# Substitutions in a minibinder against a bacterial transporter

The target is a bacterial transporter, possibly a single domain of it: MADDIASDGNEDELEVTVNINTADAETLASVLDGVGLSRAHAIVTYREDHGLFYSAEELSAVRGVGITTVQKNVSKIVTE

The starting binder is: SILDTFAFVEEVGERDPEAGVELAKEAKAIFAADPGLSLGQKLSAARIAERIIDELRETLAEQASSGGNQ

Modelled complex:
């Protein structure tokens, strides 16, 4: 009789990260605050056109992804 | 930092798009010449600057087409 503590997985103090070079648009929109699905598709399109992101900062080169949006998500972003 | 610098550039461009374009070009050149930045960081800065310049030039083009009356 195991009492599984069914955590919802995403606790308030845990920080979910997303690889901006591999994640699909749905995952990007789920993890990145202030990034909706249309901006997430723009991120995917950008990396298809320009090659992989070299840094989290480069997300702000995507049209429609503002610098403040990237700043508040910097701790959630990995590139490898 | 790259993001802090370009946040300031965008703030300037909101009030004065021509000044914003020139400042973005200067920031790009400064980062390109910074020996403390990796090649990837320099490329990132260049791409951020290009996005900002493109957006500000669109604003300038729209203002010129409308006769500056908004």
């Amino acid at each position: 009789m195991a009492d599984d503590i069914a955590s919802d997985g995403n606790e308030d103090e845990l920080e979910v990260t997303v690889n901006i070079n591999t994640a699909d648009a749905e995952t990007l929109a789920s993890v990145l605050d202030g990034v909706g699905l249309s901006r997430a598709h723009a991120i995917v399109t950008y990396r298809e056109d320009h090659g992989l992101f070299y840094s989290a900062e480069e997300l702000s080169a995507v049209r429609g992804v503002g610098i403040t949006t990237v700043q508040k998500n910097v701790s959630k972003i990995v590139t490898e | 930092s790259i993001l802090d610098t370009f946040a300031f550039v965008e703030e300037v461009g909101e009030r004065d798009p021509e000044a914003g374009v020139e400042l973005a070009k200067e920031a790009k050149a400064i980062f390109a010449a910074d020996p403390g930045l990796s090649l990837g960081q320099k490329l990132s800065a260049a791409r951020i600057a290009e996005r900002i310049i493109d957006e500000l030039r669109e604003t300038l083009a729209e203002q010129a087409s409308s006769g500056g009356n908004q």

All structures and outcomes here are computed predictions, not experimental measurements.

## L3I

The predicted effect of L3I on binding is negative. In the binder's first helix, L3 rests against target E57, I67 and Q71. The mutant cannot be placed reliably on the target, so contacts offer no explanation, but isoleucine branches closer to the backbone and may fit less well. The starting design stays.

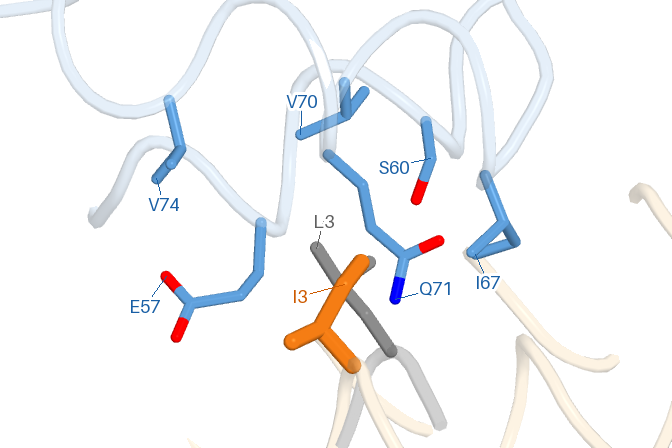
L3I near target E57, I67 and Q71, with the old side chain gray, the new one orange and target residues blue. The close-ups each come from a single predicted structure, whose polar contacts are dashed; a bond that most other predictions lack is treated as absent in the text.

## R51K

Swap in R51K, in the third helix, and the binder is predicted to bind much like the starting design. Both side chains lie against target A61 and R63 and hydrogen-bond to the S60 backbone. Lysine also reaches the backbone of target V65, without evident benefit, so R51 stays.

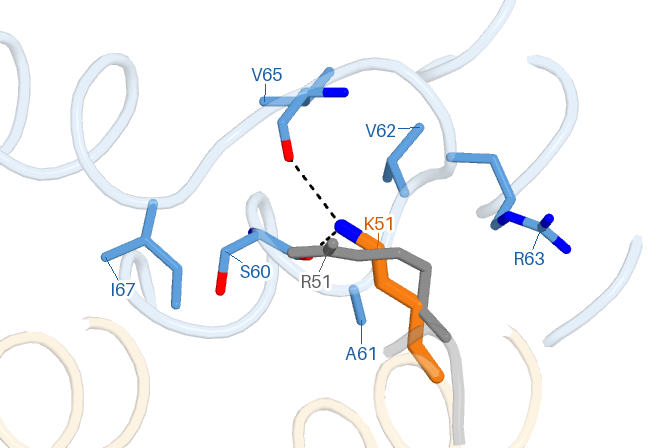
R51K beside target S60, A61, R63 and V65.

## R51S

As for R51S, the binder is expected to bind about as well as before. Serine trades arginine's contacts with target S60 and R63 for a hydrogen bond to the A61 backbone, while binder I48 loses touch with target A61. A long, positive side chain seems dispensable here, but serine is not adopted.

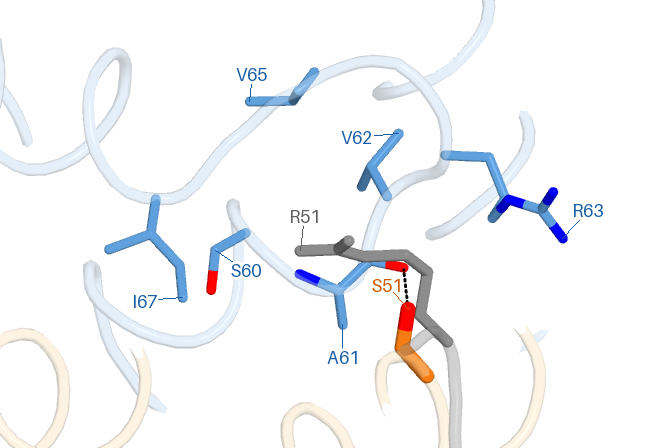
R51S with target S60, A61 and R63.

## I48M

When I48M is modeled, the complex is destabilized. Binder I48, in the third helix, sits against target E57 and A61. Methionine exchanges A61 for target E58, and binder E55 loses its packing and salt bridge with target R63. Hydrophobicity alone seems insufficient without isoleucine's shape, and I48 stays.

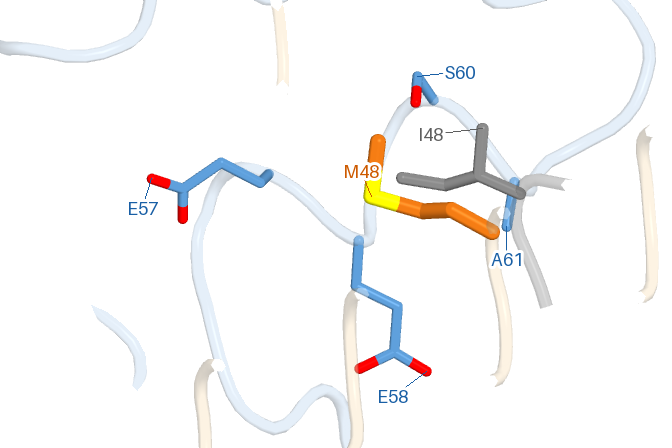
I48M among target E57, E58, S60 and A61.

## Q41L

Compared with the starting design, the Q41L mutant is predicted to bind better. Glutamine at this third-helix position has no lasting contact with the target, whereas leucine grazes target S55 and E57. Such light contact explains little, though leucine's preference for helices may contribute. Q41L becomes the best design so far.

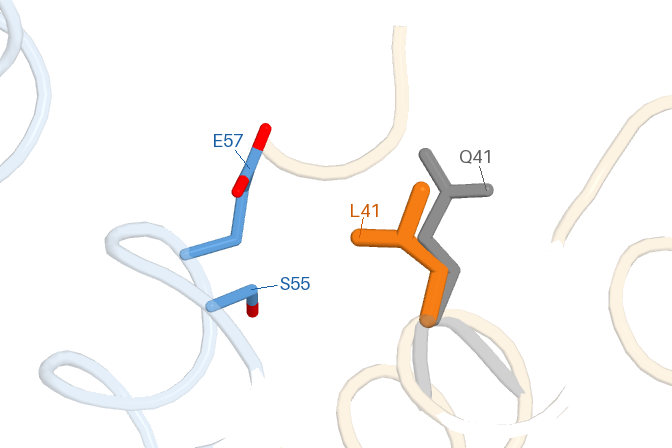
Q41L next to target S55 and E57.

## I48N

With I48N, affinity is expected to fall sharply. In the best design so far, I48 nestles against target E57, E58 and A61. The mutant yields no trustworthy complex and is dropped. Polar asparagine probably suits this spot poorly, since alanine's methyl group and the glutamates' carbon stems offer a nonpolar surface.

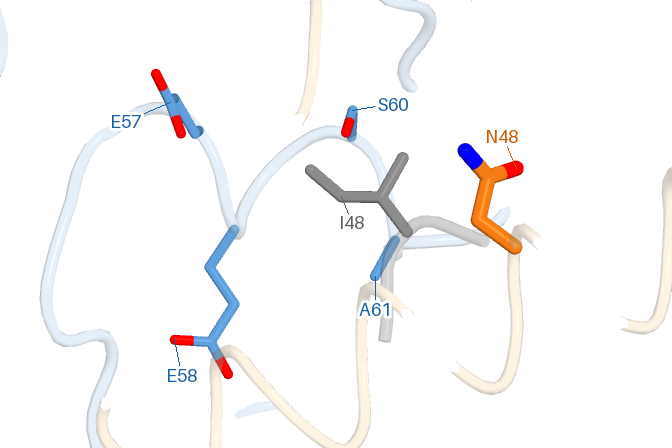
I48N amid target E57, E58 and A61.

## I48A

The computed effect of I48A on binding is strongly negative. No reliable bound arrangement emerges, and I48 stays. Alanine is nonpolar and favors helices, so the likely problem is size: a methyl group cannot fill isoleucine's space against target E57, E58 and A61.

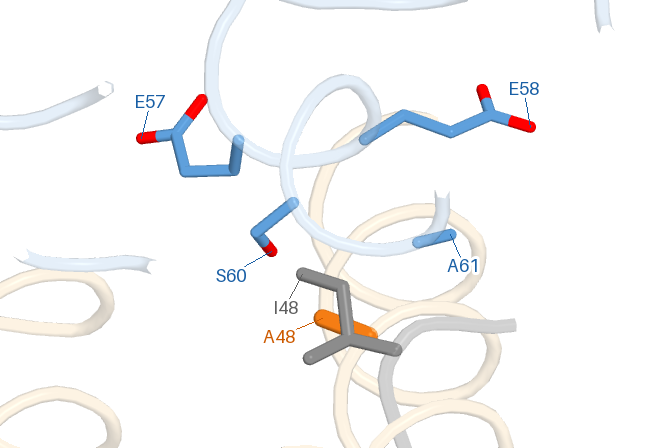
I48A with target E57, E58 and A61.

## L3S

Swap in L3S and the model gives a much weaker binder. In the best design so far, L3 lies against target E57, I67, V70 and Q71. Serine keeps only Q71, and losing the hydrophobic contacts with I67 and V70 probably accounts for the drop. L3 is retained.

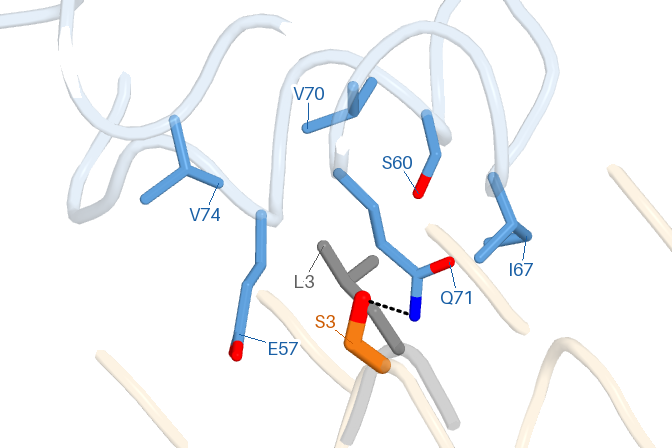
L3S near target E57, I67, V70 and Q71.

## L3Q

As for L3Q, predicted binding is far worse. The mutant's position on the target is uncertain, so its contacts cannot be read. Glutamine has the length serine lacks, which suggests that the patch around target I67 and V70 needs nonpolar character as well as reach. Leucine stays.

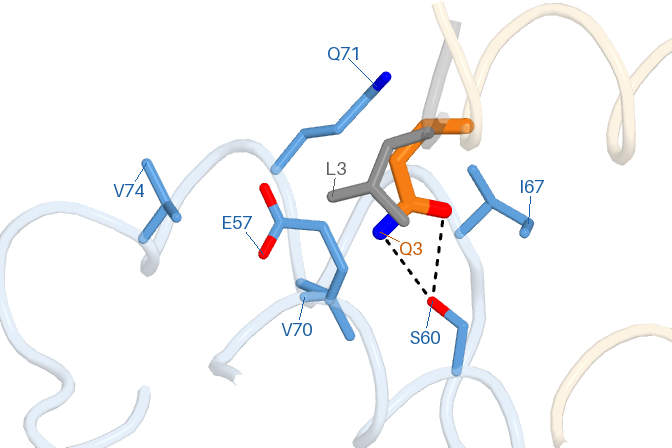
L3Q beside target I67, V70 and Q71.

## R47H

When R47H is modeled, the stability of the complex is largely unaffected. Binder R47, in the third helix, forms a salt bridge with target E58. Histidine instead hydrogen-bonds to that glutamate and leans against both it and target Y54. The exchange appears roughly even, and R47 stays.

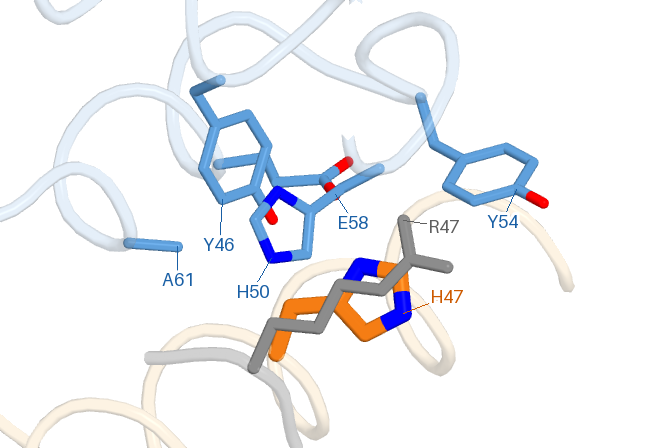
R47H with target H50, Y54 and E58.

## I48G

Against the best design so far, the I48G mutant is predicted to bind far worse. It gives no dependable complex and is set aside. Glycine has no side chain to cover target E57, E58 and A61, and its flexibility may also loosen the binder's helix.

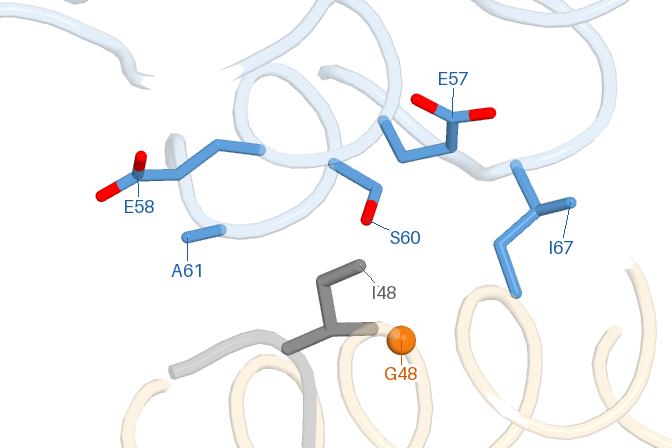
I48G near target E57, E58 and A61.

## D54N

With D54N, affinity is expected to decrease. Binder D54, in the third helix, only brushes target R63, and asparagine makes no persistent contact. Because charges attract at a distance, removing a negative one near this arginine may cost more than the light contact suggests. D54 stays.

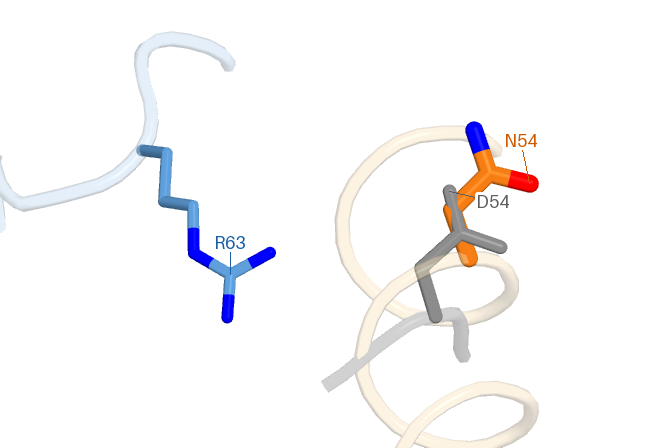
D54N beside target R63.

## S44D

The predicted effect of S44D on binding is strongly negative. Binder S44, in the third helix, hydrogen-bonds to target S55 and E58. Aspartate keeps the S55 bond but brings a negative charge close to that glutamate, probably repelling it. Binder F6, E10 and I48 gain contacts elsewhere, but L3 loses target V70, and I48 loses target E57 and E58. Serine is retained.

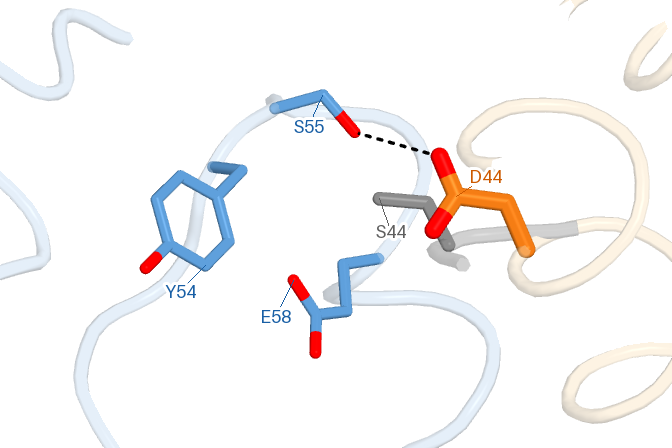
S44D among target Y54, S55 and E58.

## E58Y

Swap in E58Y, in the binder's third helix, and predicted binding weakens. The binder's E58 forms a salt bridge with target R63, while tyrosine finds no stable partner. Binder E55 also loses its bridge to R63, again suggesting that acidic residues help here. The glutamate stays.

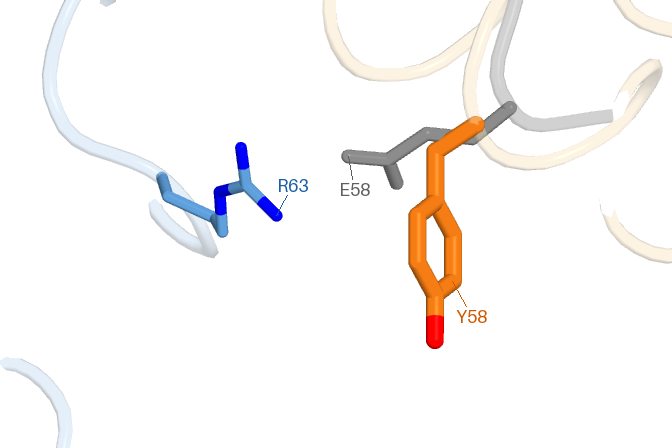
Binder E58Y next to target R63.

## G40S

As for G40S, the binder is predicted to bind better. In the third helix, G40 only skims target Y54, whereas serine settles against it. Binder I2 also gains contact with target E57, so the benefit may be partly indirect. G40S joins Q41L in the best design so far.

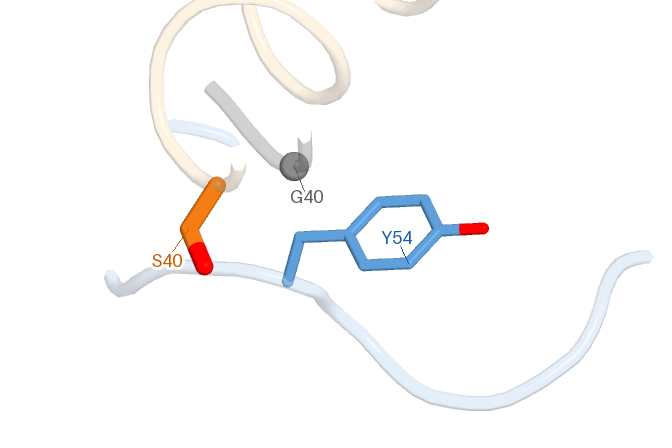
G40S beside target Y54.

## L43R

When L43R is modeled, the complex is greatly destabilized. Binder L43, in the third helix, lies against target Y54. Arginine keeps that contact and adds a hydrogen bond, while binder F6 meets target I67 and binder I48 loses target E58. These shifts do not readily explain so large a drop, though partly burying a charge may be costly. L43 stays.

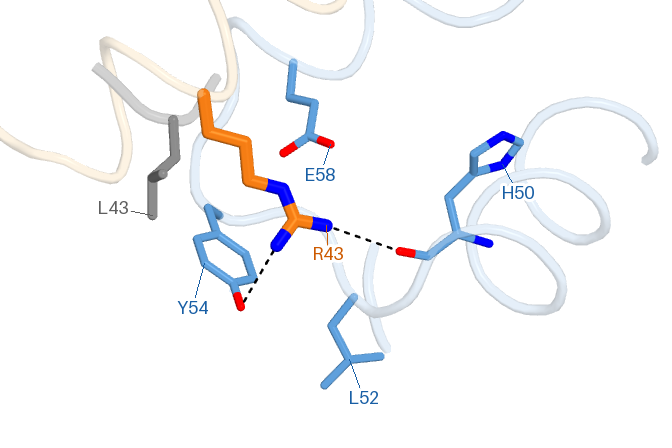
L43R with target H50, L52, Y54 and E58.

## A7L

Compared with the best design so far, the A7L mutant has better computed binding. Binder A7, in the first helix, scarcely reaches target I67. Leucine contacts both I67 and T68, plausibly extending the nonpolar packing beside binder L3. Binder R47 also gains contact with target Y54 and a hydrogen bond to the target's L52 backbone. A7L is carried forward with G40S/Q41L.

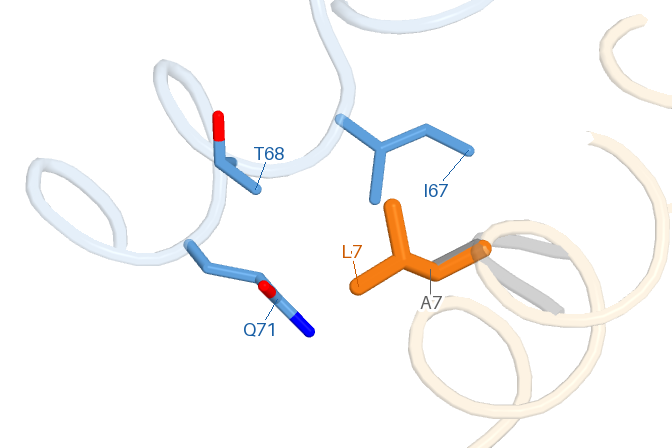
A7L near target I67, T68 and Q71.

## S65Q

With S65Q, affinity is expected to stay about the same. Neither serine nor glutamine holds any contact with the target from this position late in the third helix, which fits the neutral result. S65 stays.

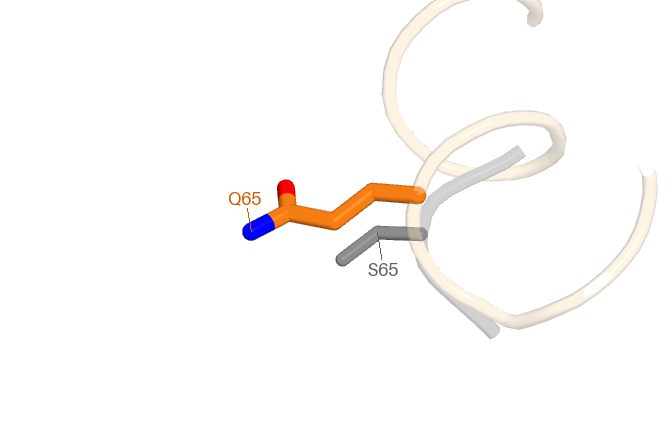
S65Q, with no target residue near enough to be drawn.

## S44N

The modeled effect of S44N on binding is strongly negative. Binder S44 hydrogen-bonds to target S55 and E58, while the mutant has no reliable placement. Since neutral asparagine fares badly too, charge is unlikely to be aspartate's only problem, and both may be too bulky. Serine stays.

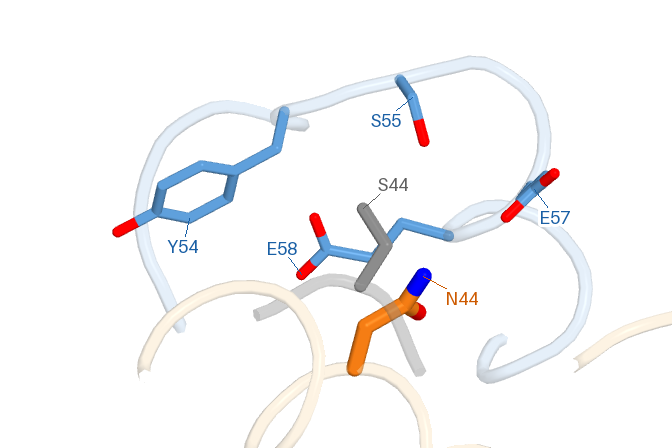
S44N among target Y54, S55, E57 and E58.

## What this target wants from a binder

The best design overall is A7L/G40S/Q41L, predicted to bind far better than the start, with a confidently modeled interface: SILDTFLFVEEVGERDPEAGVELAKEAKAIFAADPGLSLSLKLSAARIAERIIDELRETLAEQASSGGNQ

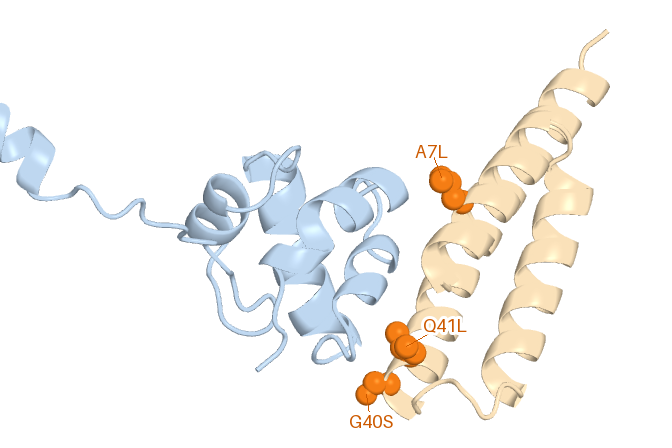
The final complex, with the target pale blue, the binder pale orange and the A7L/G40S/Q41L side chains as orange spheres.

The predictions favor well-fitted hydrophobic side chains on the binder's first and third helices. Leucines at positions 3 and 7 cover the area around target I67, isoleucine at 48 meets target E58 and A61, and leucines at 41 and 43 rest on target E57 and Y54, respectively.

Among polar residues, they favor serine at binder position 44, bonded to target S55 and E58, serine over glycine at 40, and acidic side chains at 54 and 58 near target R63. Binder positions 47 and 51 touch the target but tolerate the replacements tried.

They argue against shrinking binder L3 or I48, making either polar, or even swapping in the similarly sized hydrophobic residues tried there. They also disfavor aspartate or asparagine at 44, arginine at 43, and removing negative charge near target R63.